Nanobody variants against a phage head-tail connector protein

The starting design, a nanobody of 120 residues, sat against a largely helical face of its target, a phage gp6-like head-tail connector protein from Alphaproteobacteria. Every structure and every change in binding described here was predicted by computation, and none was measured.

Target sequence: MASFVTLTELKDALLIDHNDDDAALTLYIEAATMAVVNYLKASAEPMLEPEATVPPEVKVSVIFLVGIMWRNPDNDTESAFEQGFLPRPVTALLYPLRDPALA

Starting nanobody: QVQLVESGGGMVQPGGSLRLSCAASGFTFSKAFMSWVRRAPGKGPEWVSSIQSKSGFALYADSVKGRFTISRDNAKNTLYLQMNSLKPEDTALYYCAKESPRRDGGSDDWGQGTQVTVSS

Co-folded model of the target and the binder:
């Protein structure tokens, strides 16, 4: 599964200092990565290449989405994100990347 | 009932600083992710910054990165925005918002706003 953020990066950003939830967090990272890929469409393709440099705004967006899912495990947030209903902070950061003129 | 009260706005010269506050009540502040949104005269809402509930992980619009710092004090149910190196284009009514993670994005849990005016 594609991942724009390592588990270590995610845990450092969210100040998680234990390993008890590593499996769940890994699944959240994969889900958040796919939600961002689905939002960016063709613009995400270069970021999925082996050894690609993932833009910082993409990484922080994935981390923010994981933080929401982590706080709301009984909510339909993961399904909504997969359908492209991303929070305003995330879409505000990612919108400029949807312009393929820079591809 | 959600209540958000912004304060700390005012008039300041370019290059100046202001610290905005938002007093929150009517919900569990420590569990909500929070935002600052602004409206310049004659323009629609522009997202400025957001902060996660526990970790304090923050996002910023490109236009304010490096100049603005969002923070929160969960013990005081208060959200802050430290604004440095202010520019005339930062002139706007600044709102504190409780964000919904859901697709409707349309929850209007906003305060009445505090005016920030940056001019010579």

Residues are numbered sequentially along each chain, not by an antibody scheme. The target's Phe64 lay at the centre of the site, surrounded by the binder's Phe33 from CDR1 and Ser50, Gln52, Phe57 and Leu59 from CDR2. The binder's framework Trp47 rested against target Arg88, Pro89, Ala92 and Leu93, while Arg103 in CDR3 reached target Phe85. All mutations below were made in the binder.

Changing Ser50 to Tyr gave a mutant that ranked far lower than the start. The small serine had fitted against target Phe64 and Pro89, where a tyrosine ring probably lacked room, and the binder could no longer be placed reliably.

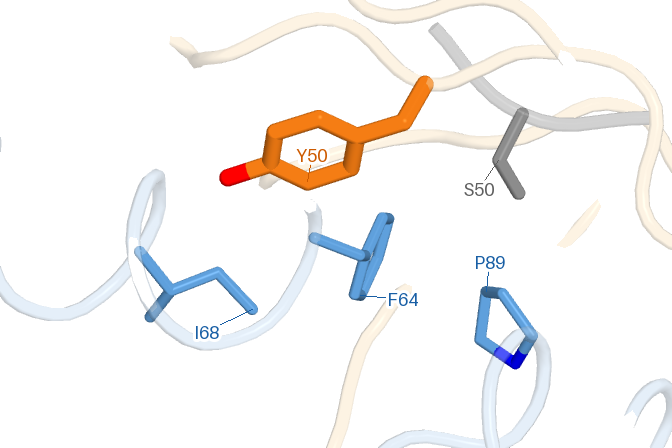
Ser50 to Tyr, with the old side chain in gray, the new one in orange, and target Phe64, Ile68 and Pro89 in blue. Throughout, dashed lines are the polar contacts of just the one model drawn; the text counts only contacts that most of the models share.

With Phe33 to Lys, the modelled interface deteriorated sharply and no dependable binding position emerged. The ring had lain against target Phe64 and Ile68, a greasy patch that would offer a charged amine little compensation for leaving water.

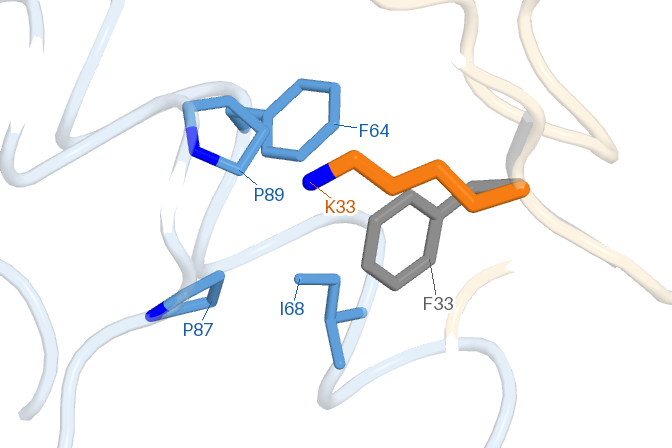
Phe33 to Lys, overlaid on the earlier complex near target Phe64 and Ile68.

Phe33 to Tyr ranked higher and became the best design so far. Tyrosine kept the contacts with target Phe64 and Ile68 and added Pro89, while the binder's Glu99 came against target Arg88. Retaining the ring while slightly extending its reach seems to have suited this patch. Tyr33 was carried forward.

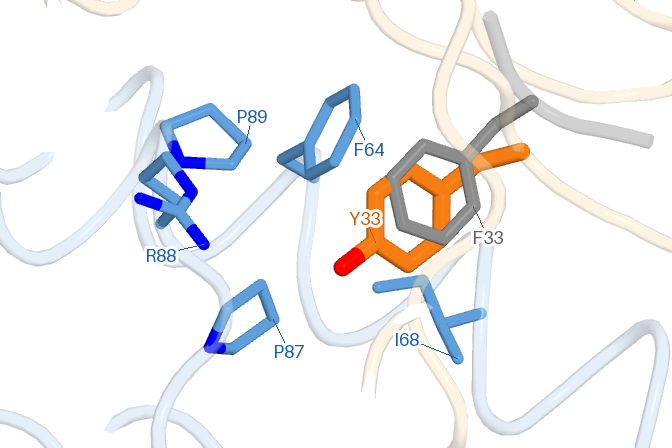
Phe33 to Tyr among target Phe64, Ile68, Arg88 and Pro89.

A mutant combining Tyr33 to Trp, Gln52 to Trp and Lys54 to Tyr was far inferior by the score, with no trustworthy placement. Gln52 had hydrogen-bonded to the backbone of target Phe64, and Lys54 had sat near the like-charged target Arg71. Added bulk may have outweighed any relief from that repulsion.

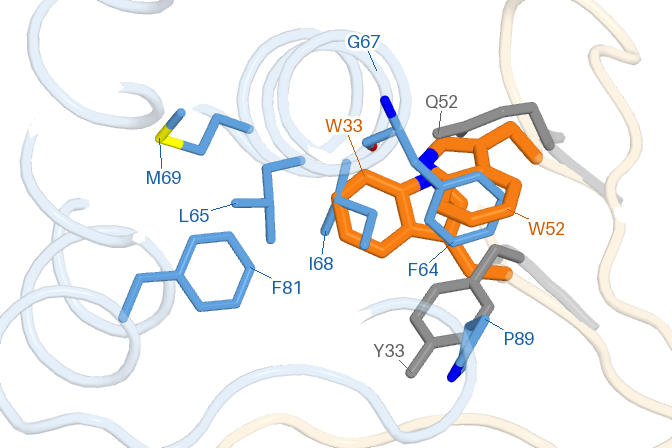
Tyr33 to Trp and Gln52 to Trp, overlaid on the earlier complex near target Phe64, Gly67 and Ile68.

Tyr33 to Val, Ser55 to Trp and Leu59 to Glu together ranked far lower, leaving the complex uncertain. The set removed a ring beside target Phe64, enlarged a small residue beside Leu14, and put a charge where leucine had met Val60, Phe64 and Leu93. Any of these could have hurt.

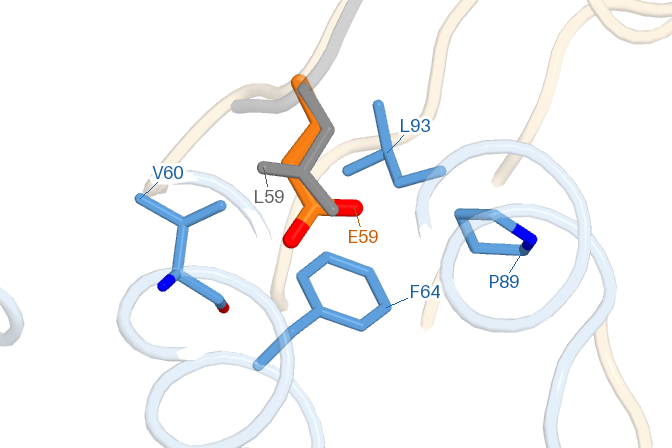
Leu59 to Glu, overlaid on the earlier complex near target Val60, Phe64 and Leu93.

When Leu59 to Phe was tried alone, the modelled interface deteriorated badly, and the binder's position was unresolved. Hydrophobicity was evidently not enough: the surface formed by target Val60, Phe64 and Leu93 seemed to fit a branched leucine better than a broad, rigid ring.

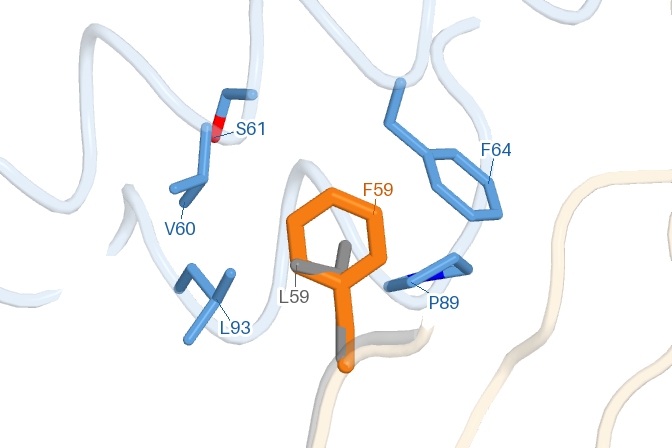
Leu59 to Phe, superimposed on the earlier complex beside target Val60, Phe64 and Leu93.

In CDR3, Arg103 to Ile ranked far lower and gave no reliable complex. In the best design so far, this arginine formed a salt bridge with target Asp76 and leaned on Ala80 and Phe85. Losing the bridge with no other change in the loop may have mattered, as may isoleucine's branched shape.

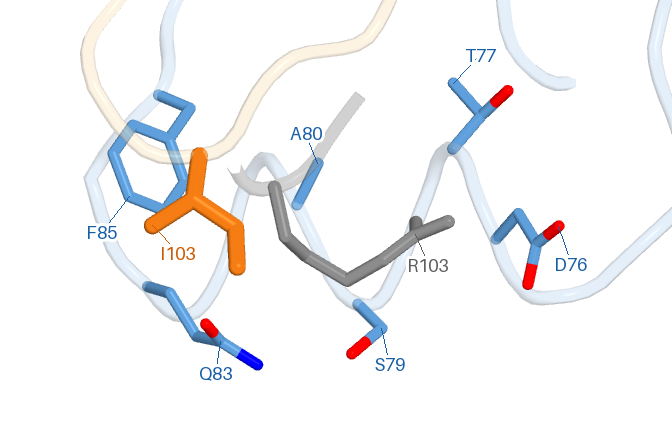
Arg103 to Ile, overlaid on the earlier complex near target Asp76, Ala80 and Phe85.

Next door, Arg102 to Trp was also far inferior by the score, and its placement was doubtful. The arginine had only grazed target Ala80 and Phe85, so its contacts did not explain a loss this large.

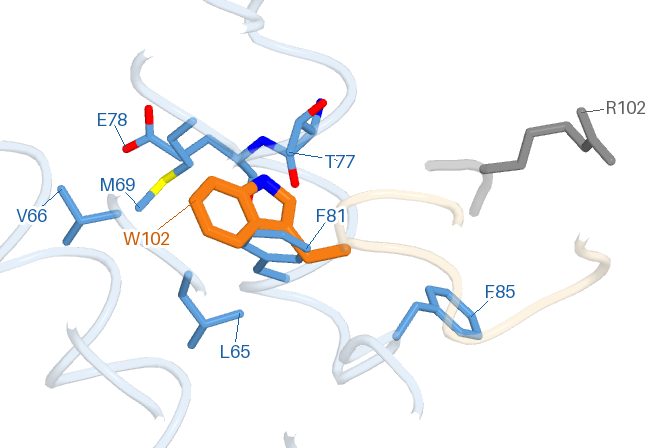
Arg102 to Trp, superimposed on the earlier complex beside target Thr77, Phe81 and Phe85.

Combining Ser50 to Phe, Ser53 to Leu and Glu99 to Gln made the modelled interface deteriorate severely, with no credible binding position. Ser53 had merely brushed target Arg71, but Glu99 had held target Arg88 through a salt bridge and a hydrogen bond to its backbone. The lost charge and another ring at position 50 were both plausible causes.

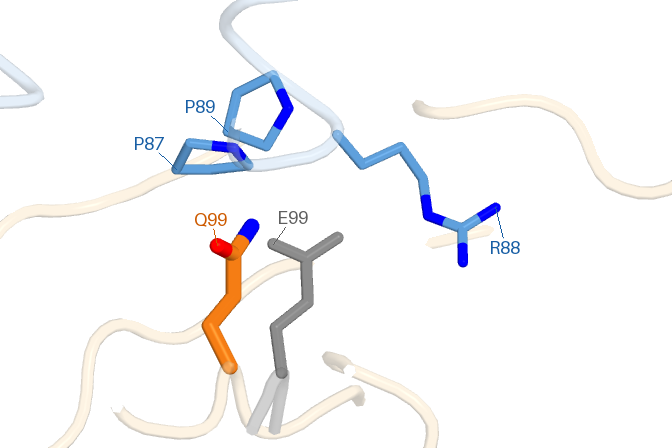
Glu99 to Gln, overlaid on the earlier complex near target Pro87, Arg88 and Pro89.

On its own, Tyr33 to Trp ranked far lower. This mutation was thus enough to unsettle the binder's placement. The space beside target Phe64, Ile68 and Pro89 apparently accommodated a single ring but not the wider indole.

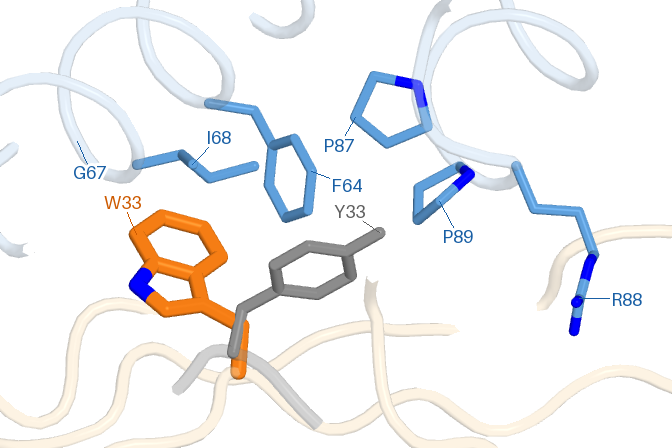
Tyr33 to Trp beside target Phe64, Ile68 and Pro89.

Asp108 to Asn, in CDR3, was inferior by the score. The aspartate had made a salt bridge with target Arg88, whereas the asparagine kept no lasting contact. Since the two are almost the same size, charge was probably what counted.

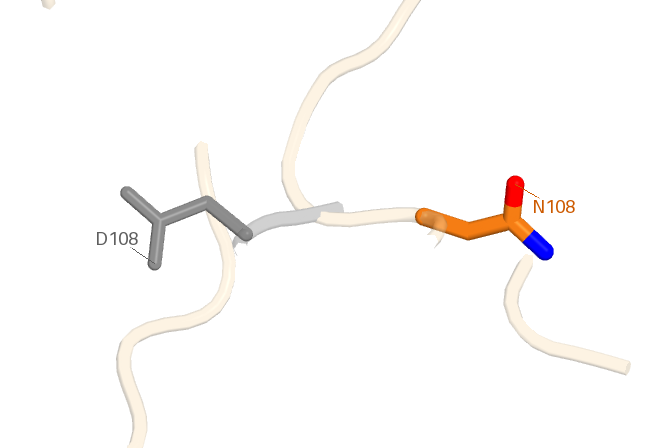
Asp108 to Asn, with the earlier binder overlaid on the new complex and no target residue near enough to draw.

Pairing Tyr33 to Phe with Gln52 to Phe gave a mutant that ranked far lower and could not be positioned with confidence. Phe33 had been tolerated in the starting design, so suspicion fell mainly on position 52, where a ring would lose the hydrogen bond and might crowd target Phe64 and Gly67.

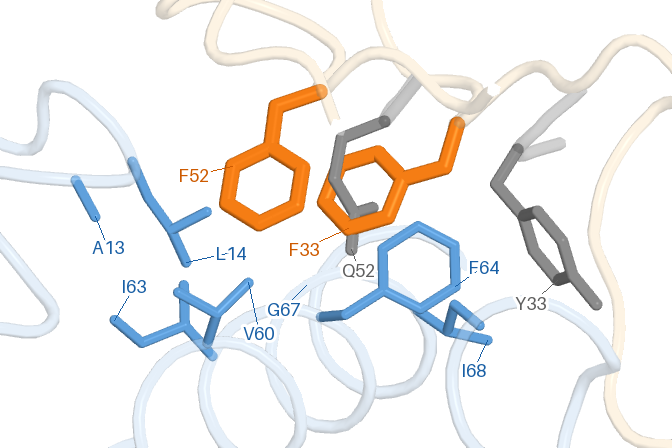
Tyr33 to Phe and Gln52 to Phe near target Phe64, Gly67 and Ile68.

The modelled interface deteriorated greatly with Ser55 to Asp plus Leu59 to Trp, and the docking was unclear. A charge beside target Leu14 and a bulky indole against Val60, Phe64 and Leu93 both looked like poor matches, though their effects could not be separated.

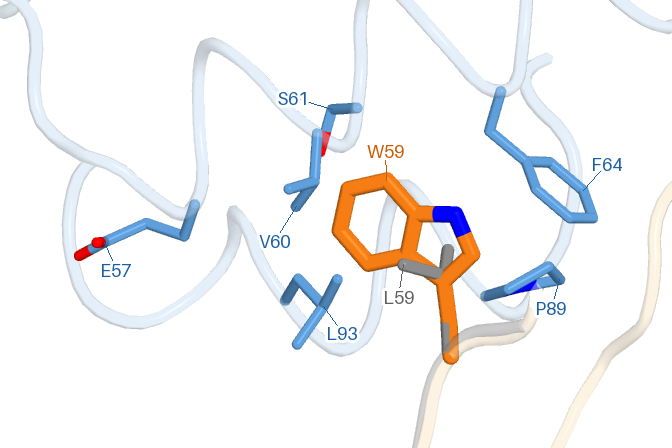
Leu59 to Trp, overlaid on the earlier complex near target Val60, Phe64 and Leu93.

A mutant combining Gln52 to Leu, Pro101 to Ile and Arg103 to Pro was superior by the score and became the best design so far. Leu52 stayed against target Phe64 and Gly67 without the hydrogen bond. Position 101 exchanged target Thr77 for Phe81 and Pro87, and Pro103 kept target Ala80 while giving up Phe85 and the Asp76 salt bridge. Better hydrophobic contact may have repaid the polar losses, but no single mutation could be credited. All three were carried forward.

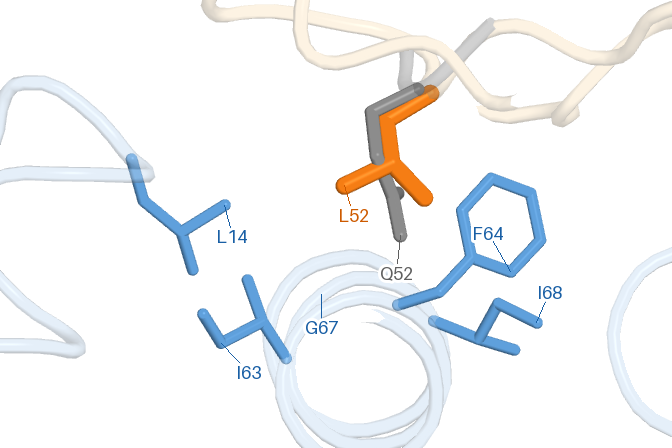
Gln52 to Leu beside target Phe64, Gly67 and Ile68.

Ile51 to Met with Phe57 to Leu ranked far lower, yielding no convincing complex. Ile51 had only skimmed target Phe64, whereas Phe57 had spanned Ala13, Leu14, Val60, Ile63 and Phe64. Shrinking that ring was the likelier cause, although it was not tested alone.

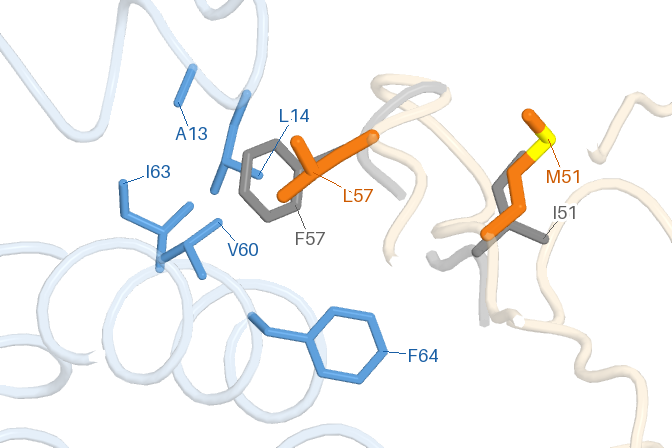
Phe57 to Leu and Ile51 to Met near target Leu14, Val60, Ile63 and Phe64.

Together, Ser30 to Asn, Leu59 to Met and Ile101 to Tyr proved inferior by the score. Asn30 made a backbone hydrogen bond to target Arg71, Met59 added target Pro89, and Tyr101 met target Ile68, Thr77 and Phe81 while leaving Pro87. The binder's Pro103 also gained target Phe85. These mostly added contacts did not explain the decline.

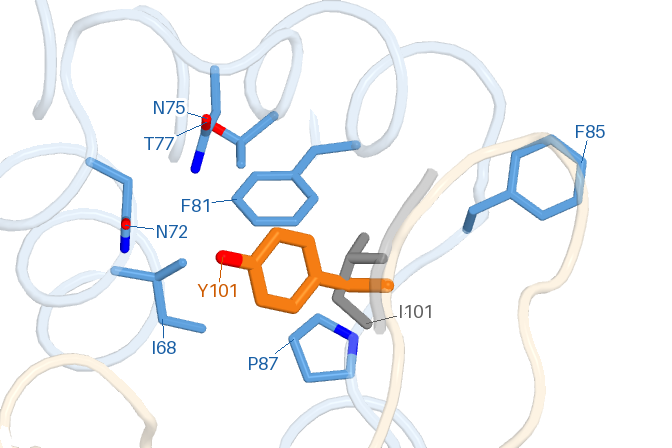
Ile101 to Tyr among target Ile68, Thr77, Phe81 and Pro87.

In CDR1, Ser30 to Asp with Ala32 to Tyr ranked higher, and both were kept. Ser30 had lightly touched target Arg71, but neither new residue made persistent contact with the target. Elsewhere, the binder's Pro103 shifted from target Ala80 to Phe85. The contacts left the gain unexplained, though an indirect effect on loop shape was possible.

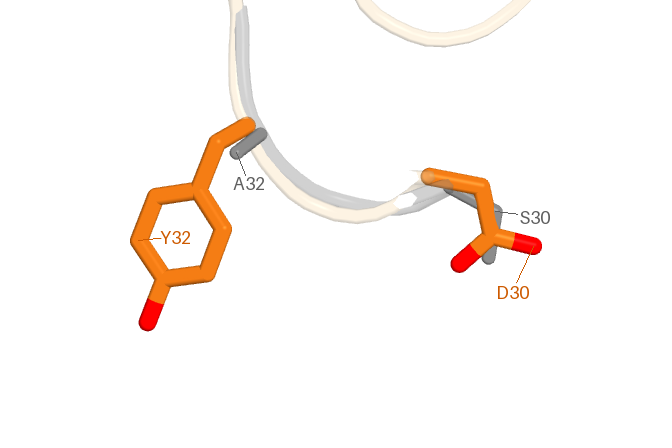
Ser30 to Asp and Ala32 to Tyr, with no target residue near enough to draw.

That mutant was the best overall. Carrying Asp30, Tyr32, Tyr33, Leu52, Ile101 and Pro103, it ranked far higher than the start, and its interface was predicted with confidence.

Final nanobody: QVQLVESGGGMVQPGGSLRLSCAASGFTFDKYYMSWVRRAPGKGPEWVSSILSKSGFALYADSVKGRFTISRDNAKNTLYLQMNSLKPEDTALYYCAKESIRPDGGSDDWGQGTQVTVSS

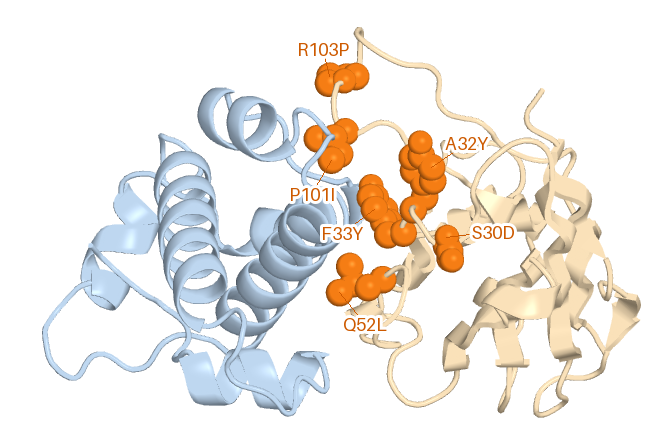
The whole final complex, with the target in pale blue, the binder in pale orange and the side chains that differ from the start as orange spheres.

Against this target, the predictions favored a closely fitted, mostly hydrophobic collar around its Phe64. On the binder, that meant tyrosine at 33, a small serine at 50, phenylalanine at 57 and leucines at 52 and 59, with Ser55 beside target Leu14 and Trp47 covering the helix from target Arg88 to Leu93.

They also favored acidic partners for target Arg88: Glu99 held that salt bridge in the final design, and neutralizing Asp108 had lowered the ranking. In the preferred CDR3, Ile101 lay against target Thr77, Phe81 and Phe85, Pro103 met Phe85, and Arg102 supplied a salt bridge to target Asp76 and a hydrogen bond to Gln83.

The changes to avoid, by these predictions, were lysine or tryptophan at binder position 33, aromatic rings at 50, 59 and probably 52, and lone swaps of Arg102 to Trp or Arg103 to Ile. Side chains of matching size and charge appeared to serve this site better than extra bulk.